Editing a nanobody against a NarL/FixJ family response regulator

The target is a DNA-binding response regulator of the NarL/FixJ family, from Nocardioides. The site is a largely helical surface bordered by loops.

Target sequence: MIRVVIADDHVLVRMGIGTILGEQRDITVCGSAGTGEDAVALARTLAPDVVLLDLSMPGCGGLAAAAEIVAANAGVHVLVHTCHGAPALIRAALAVGATGYLFKGADAGQIVDAVRAVHRGDVWLCPAAATALADDLLIEDSRPPRNRGGRPRHRRGPWVRRPTR

Starting nanobody: QVQLQESGGGLVQPGGSLRLSCAASGSTFGIYAMGWYRQAPGKQRELVAAINTYGSTYYADSVKGRFTISRDNAKNTVYLQMNSLKPEDTAVYYCTAYDARTNTDYWGQGTQVTVSS

The two are predicted to dock like this:
Amino acid sequence: MIRVVIADDHVLVRMGIGTILGEQRDITVCGSAGTGEDAVALARTLAPDVVLLDLSMPGCGGLAAAAEIVAANAGVHVLVHTCHGAPALIRAALAVGATGYLFKGADAGQIVDAVRAVHRGDVWLCPAAATALADDLLIEDSRPPRNRGGRPRHRRGPWVRRPTR
Amino acid sequence: QVQLQESGGGLVQPGGSLRLSCAASGSTFGIYAMGWYRQAPGKQRELVAAINTYGSTYYADSVKGRFTISRDNAKNTVYLQMNSLKPEDTAVYYCTAYDARTNTDYWGQGTQVTVSS
């Protein structure tokens, strides 16, 4: 039985997604939260397997909640479920330890598959999120000419998020 | 394309009752939850009550114990029974549905509820 907390400030979204997940025999929704602070509290008190988390919740914000949940609860997986698809946000969510990223508008099968995958310990990115992240990496890396040789990728360098704006 | 048709609003005295209904038609396949928002003049729209296809409910604190939401899944219709009405319940009530598969909100045109002596 995969135990899920749904964290989203939109009640109808929580109820709608809760219905999709509750139709599965191996999944139960054990709690719901409308703020990042409440999501953090429920992760501690309920010890769910998965927190399905919207990044745009009021309060401390969804990304801060994701970081806190992962840092404090070793057995809890964070699956992001959000309208936001900017590559920097996807990278930040993965960097704080979320193991799934799913856009709102995903069909019921994708939502269920993502919950099951992150519960198994897999990293799950919906195709659109994976594509956005890959395109962003290619654009950033390709800005200079290509005589970089077979660089180990690593990373991006130098930054943090700064003012690359 | 989902259409929401509200009915049942009107003028009522304090302490009275009204029953709103909202019928959903069209491509309702992805609608797992429906509800009612209200907006009083000069105030933000607030969710009053919601219900999913399995009968699980939500109520705003301001209406708990007085309002009851119910659903007829065969008719794709939700009802809001409003009892013990107060002047502060005066608002336009909007039926709403959320399609989780397309991230689409659907809204009715609104029905006026006026609670006044």
């Amino acid at each position: 039985m995969i135990r899920v907390v749904i964290a989203d400030d939109h009640v109808l979204v929580r109820m709608g997604i809760g219905t999709i997940l509750g139709e599965q025999r191996d999944i139960t929704v054990c709690g719901s939260a409308g703020t990042g602070e409440d999501a953090v509290a429920l992760a501690r008190t309920l010890a769910p397997d998965v927190v399905l988390l919207d990044l745009s919740m009021p309060g401390c914000g969804g990304l801060a909640a994701a970081a806190e949940i992962v840092a404090a609860n070793a057995g809890v997986h964070v699956l992001v479920h959000t309208c936001h698809g900017a590559p920097a946000l996807i990278r930040a969510a993965l960097a704080v330890g979320a193991t799934g990223y799913l856009f709102k508008g995903a069909d019921a099968g994708q939502i269920v598959d993502a919950v099951r995958a992150v519960h198994r310990g897999d990293v799950w990115l919906c195709p659109a999120a994976a594509t956005a992240l890959a395109d962003d990496l290619l654009i950033e890396d390709s800005r200079p000419p290509r005589n970089r040789g077979g660089r180990p990728r690593h990373r991006r360098g130098p930054w943090v998020r700064r003012p690359t704006r | 394309q989902v259409q929401l048709q509200e009915s049942g609003g009107g003028l009522v005295q304090p302490g009275g009752s009204l029953r709103l209904s909202c019928a959903a038609s069209g491509s309702t396949f992805g609608i797992y939850a429906m509800g009612w928002y209200r907006q009083a003049p000069g105030k933000q729209r607030e969710l009053v009550a919601a219900i999913n296809t399995y009968g699980s409910t939500y109520y705003a604190d301001s209406v708990k114990g007085r309002f009851t939401i119910s659903r007829d899944n065969a008719k794709n219709t939700v009802y809001l029974q409003m009892n013990s009405l107060k002047p502060e319940d005066t608002a336009v009530y909007y039926c709403t549905a959320y399609d989780a598969r397309t991230n689409t909100d659907y809204w009715g045109q609104g029905t006026q509820v006026t609670v006044s002596s």

Numbering runs sequentially along each chain and follows no antibody scheme. Every structure and binding outcome here comes from computation rather than experiment.

The target helix presents a hydrophobic stretch of V11, L12, V13 and M15, followed by G16, T19, I20 and the acidic E23. At the start, binder L47, Y58, T96 and Y98 gather around target V11 to V13, while binder A33, A50 and N52 cover target M15. Binder Y32 lies across target G16, T19 and I20. Binder N52 and Y54 hydrogen-bond to target T19 and E23, respectively, and binder N103 rests against target K104.

Trial 1 makes Y54R+Y58E in CDR2, and predicted binding is stronger. Binder E58 keeps the tyrosine's contact with target V11 and adds a salt bridge to target R14. The new R54 only grazes target E23, giving up the tyrosine's hydrogen bond, and binder Y32 loses its hold on the helix. The new charge pair plausibly outweighs these losses, although the edits are not tested separately. Both are carried forward.

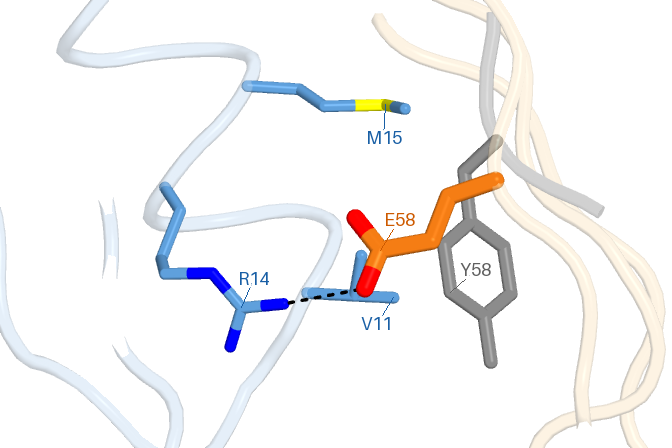
Y58E beside target V11, R14 and M15, with the old side chain in gray, the new one in orange and target residues in blue. Dashes in these pictures mark polar contacts in a single prediction; the discussion ignores those that don't recur across predictions.

Trial 2, A33R+N103D, gives a far poorer predicted binder than the running best. Beforehand, binder A33 sits close to target L12, M15 and G16, and binder N103 lies against target G105. The variant cannot be placed reliably, so there are no new contacts to read. Arginine may be too large and too charged for the space over the helix, but the aspartate could also contribute. Neither edit is kept.

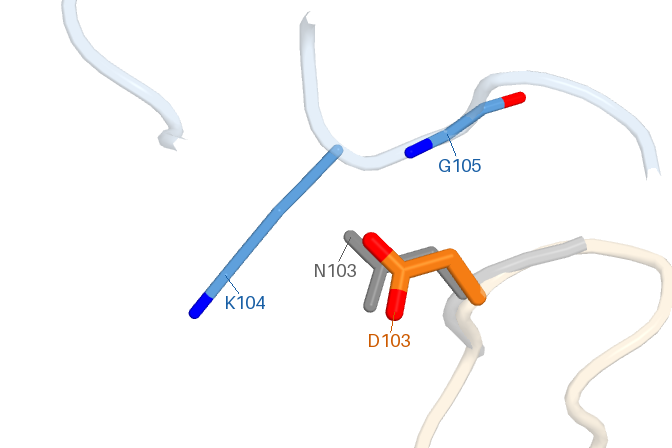
N103D near target K104 and G105, with the variant laid onto the earlier design's pose.

With Y32K+N103S in trial 3, predicted binding is improved. In CDR1, where the tyrosine has no lasting contact, K32 lies along target G16, T19 and I20 and forms a salt bridge to E23. Lysine seems well suited here, with a hydrocarbon stem for the helix surface and a positive tip for the acid. In CDR3, S103 stays against target G105 and adds a hydrogen bond to the A106 backbone. Binder A33 also settles on target M15, and binder D105 hydrogen-bonds to target H10. The edits share the credit and both enter the running best.

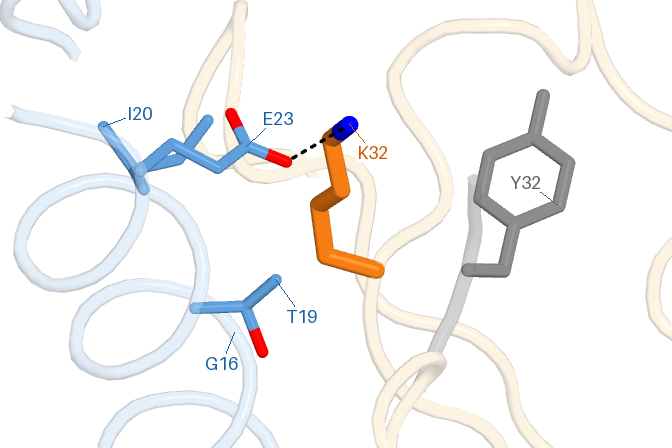
Y32K with target G16, T19, I20 and E23.

Trial 4 tries K32N+E58M, and predicted binding is much weaker. Binder N32 touches target G16 and hydrogen-bonds to its backbone, but no longer reaches T19, I20 or E23. Binder M58 lies against target V11 and M15 but cannot pair with R14. New contacts elsewhere, including a salt bridge from binder R54 to target E23, do not compensate. The lost charge pairs are the likely cost, and K32 and E58 stay.

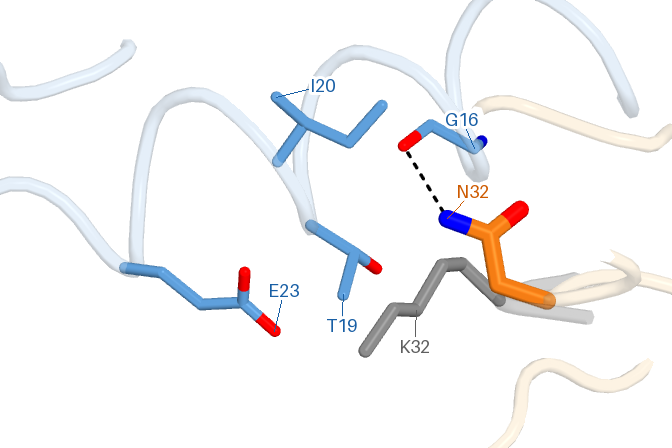
K32N with target G16, T19, I20 and E23.

In trial 5, the single CDR3 edit T102G yields a better predicted binder. Threonine and glycine alike only brush target G105, so direct contact does not explain it. Elsewhere, binder K32 gains a backbone hydrogen bond to target T19, while binder A100 leaves target G16. Glycine may let the loop adopt a more comfortable conformation. The edit is carried forward.

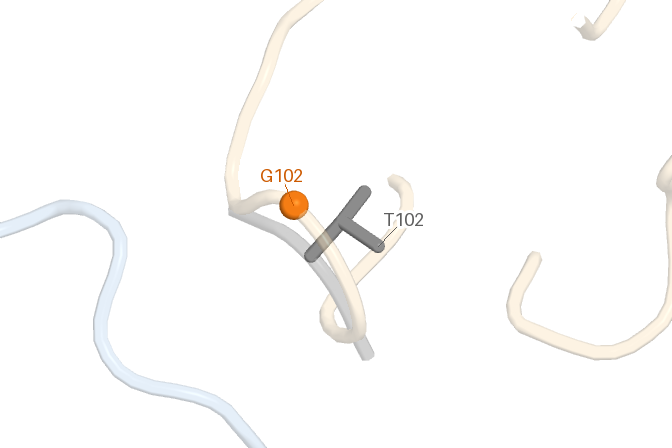
T102G, with no target residue close enough to be drawn.

Trial 6 introduces N52L in CDR2, and predicted binding is sharply reduced. The asparagine both rests on target M15 and hydrogen-bonds to target T19, whereas the leucine variant has no dependable pose. Leucine is similar in size and might suit the methionine, but its side chain cannot hydrogen-bond, which suggests that the polar link matters. N52 is retained.

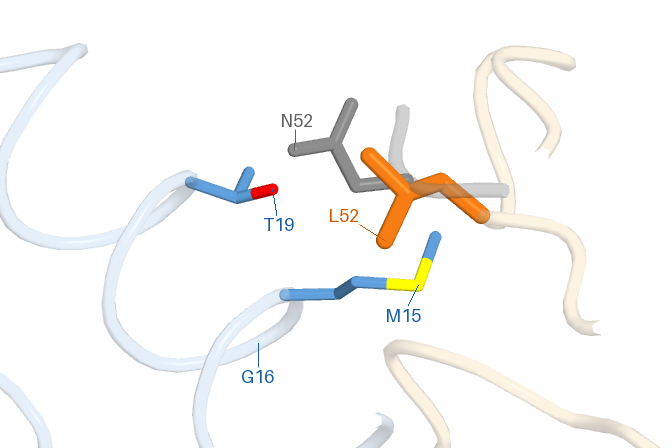
N52L beside target M15, G16 and T19.

The CDR1 pair K32D+A33I, in trial 7, makes predicted binding far weaker. Binder D32 merely skims target T19, losing the lysine's packing and salt bridge, and its charge is probably unwelcome near target E23. Binder I33 extends the alanine's contact with target M15 to L12 and G16, and binder R101 picks up target E23. However, binder N52 comes off target M15, and binder R54 loses contacts it has by now made with target T19 and G22. Isoleucine cannot be judged apart from the charge reversal, and both edits are dropped.

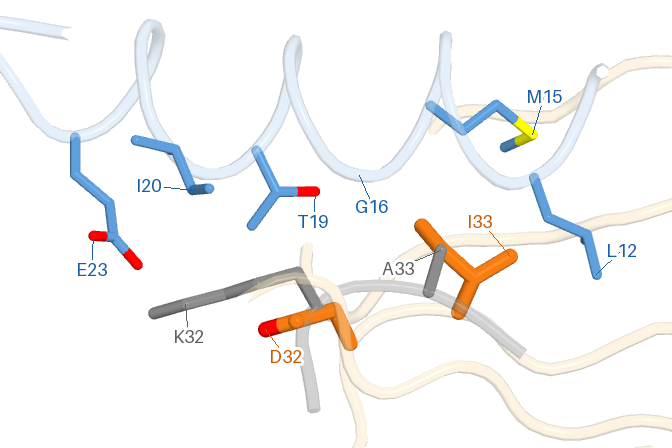
K32D+A33I with target L12, M15, G16, T19, I20 and E23.

Trial 8 is I51Q, which leaves predicted binding essentially unchanged. Either side chain at this CDR2 position makes only glancing contact with target M15, so the interface seems to ask little of it. The running best keeps I51.

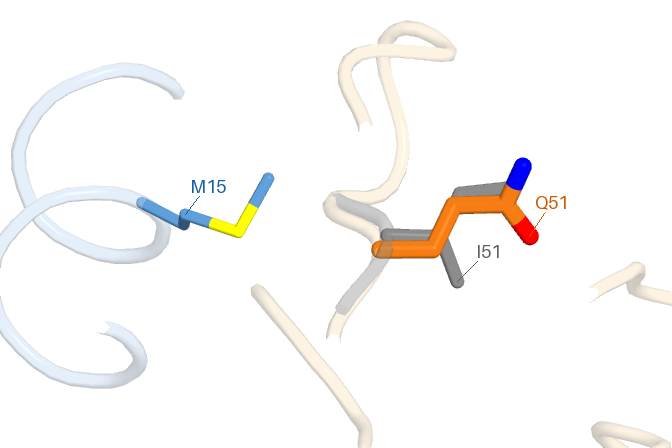
I51Q near target M15.

Trial 9 places T104Y in CDR3, and predicted binding is stronger. The threonine has no consistent contact, while the tyrosine reaches target H10 and V13. Its larger aromatic side chain appears to extend the packing at this end of the helix without disturbing other contacts. The gain belongs to this edit alone, and it joins the running best.

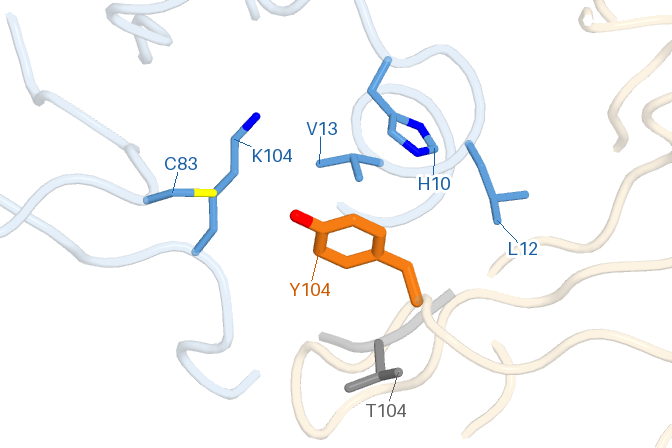
T104Y among target H10, L12, V13, C83 and K104.

After T53S+S103N in trial 10, predicted binding is about the same. Binder residue 53 stays at the fringe of target T19 and E23. Binder S103 no longer has a stable contact at this stage, and restoring asparagine creates none, so that choice seems to matter little now. Binder A33 gains contact with target L12 to no evident benefit. Neither edit is adopted.

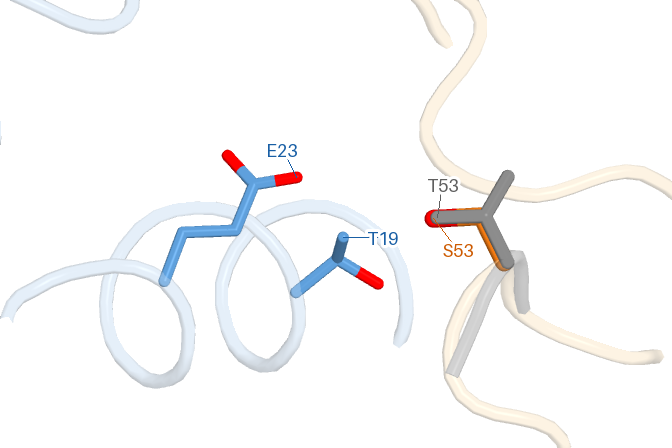
T53S near target T19 and E23.

Trial 11 combines F29S+A100S, with predicted binding effectively unchanged. Binder residue 29 stays off the target in both forms. Binder residue 100 now hydrogen-bonds to target A108, backbone to backbone, which serine does just as alanine does. The running best stands.

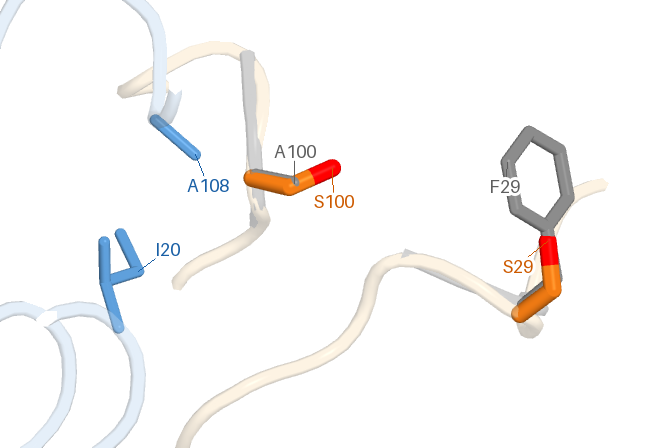
F29S+A100S with target I20 and A108.

Trial 12, Y98A+Y104D, produces a much poorer predicted binder. Binder Y98 spans target L12, V13 and G16, whereas alanine reaches only L12. Binder D104 loses the ring's contacts with target H10 and V13. The effect spreads to binder K32, which lets go of target I20 and E23 and loses its hydrogen bond to T19. Added packing by binder A33 and A100 does not make up the difference. Removing both rings probably leaves the hydrophobic patch poorly covered, and the tyrosines stay.

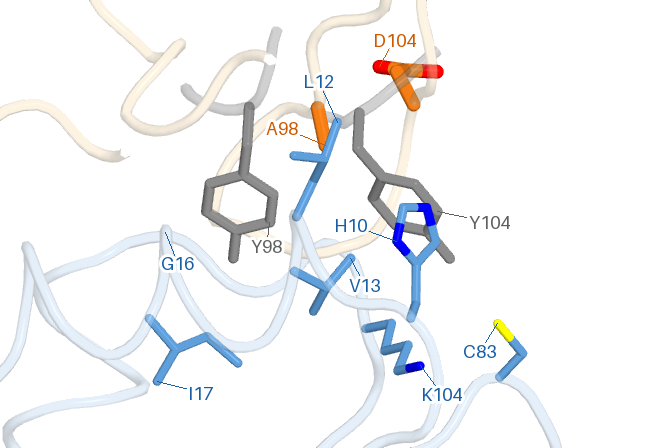
Y98A+Y104D with target H10, L12, V13, G16, I17, C83 and K104.

In trial 13, T53S+A100S leaves predicted binding level with the running best. As before, binder S53 is marginal to target T19 and E23, and binder S100 preserves the main-chain bond to target A108. These small substitutions again appear tolerated, but are not carried forward.

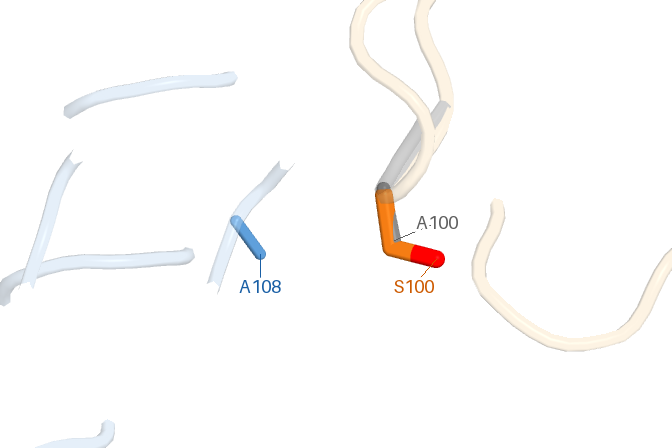
A100S beside target A108.

Trial 14 makes G35S in CDR1, and predicted binding holds steady. Serine, like glycine, lies just within reach of target L12, although binder T96 loses its contact with that leucine. There seems to be room for a small side chain but no reward for it, so G35 remains.

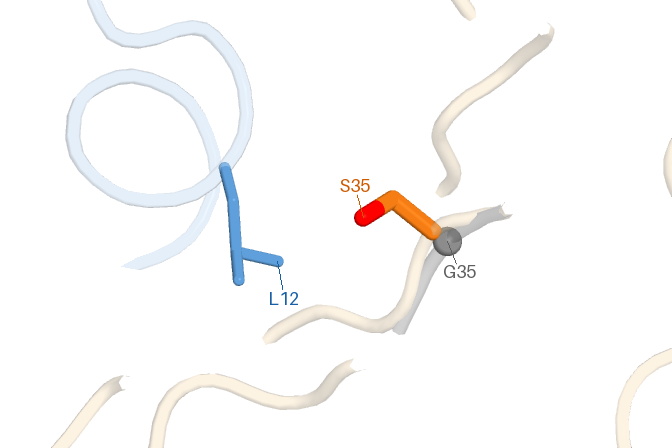
G35S beside target L12.

With G35K+A100G in trial 15, predicted binding is greatly reduced. No trustworthy pose emerges, so the explanation rests on the earlier geometry. Lysine would bring a long, charged side chain up against target L12, and glycine might loosen the binder backbone that pairs with target A108. Either could contribute, and both are discarded.

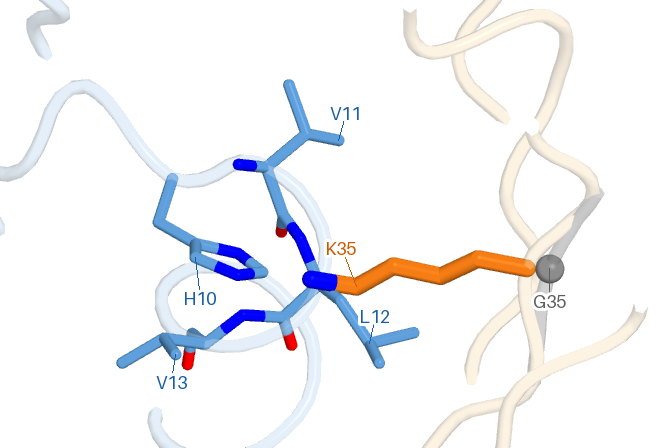
G35K near target H10, V11, L12 and V13, with the variant laid onto the earlier design's pose.

Trial 16 tests G35E+S56L, and the result is a far poorer predicted binder. In the running best, binder G35 and S56 only lightly touch target L12 and M15, respectively, and the variant finds no convincing placement. Since serine is tolerated at 35 while variants with either charge fare badly, bulk or buried charge beside target L12 is a reasonable suspect, though each charged residue comes with a second edit. This pair is also left behind.

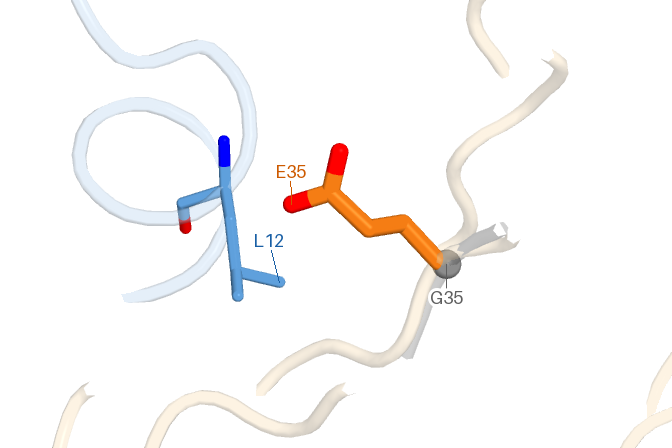
G35E beside target L12.

The overall best is the design from trial 9, carrying Y32K+Y54R+Y58E+T102G+N103S+T104Y. It is a far better predicted binder than the start, with a confidently modelled interface.

Final nanobody: QVQLQESGGGLVQPGGSLRLSCAASGSTFGIKAMGWYRQAPGKQRELVAAINTRGSTEYADSVKGRFTISRDNAKNTVYLQMNSLKPEDTAVYYCTAYDARGSYDYWGQGTQVTVSS

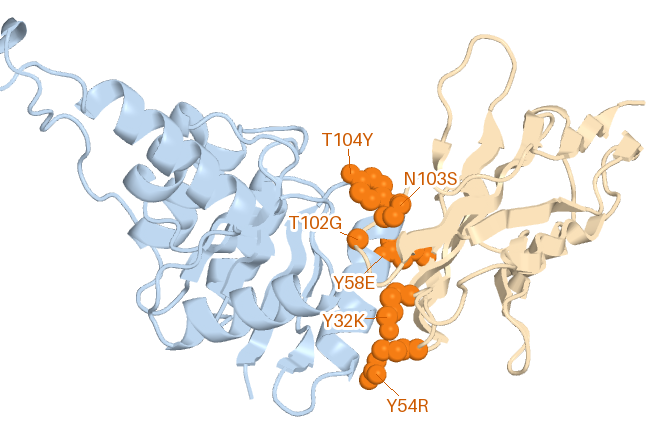
The whole final complex, with the target in pale blue, the binder in pale orange and side chains that differ from the start as orange spheres.

The predictions favor a binder that covers the hydrophobic face of the target helix and meets the charges at either end. Aromatic side chains at binder 98 and 104 cover target H10, L12, V13 and G16, supported by binder L47 on target V11, binder T96 on target L12 and the small binder A33 on target M15. A long, positive side chain at binder 32 suits target E23, and an acid at binder 58 suits target R14, although neither is tested alone. Between them, binder 52 is best left as asparagine, hydrogen-bonded to target T19. Binder R54 and A100 add hydrogen bonds to the target backbone at G22 and A108, and glycine is preferred to threonine at binder 102.

The substitutions tried at binder 29, 51 and 53 make little predicted difference, as does serine at 35 or 100. The predictions argue against leucine at binder 52 and, on the evidence of paired edits, against a short or acidic residue at 32, losing the acid at 58, removing the rings at 98 and 104, and placing large or charged side chains at 33 and 35, where the binder faces the target's hydrophobic surface.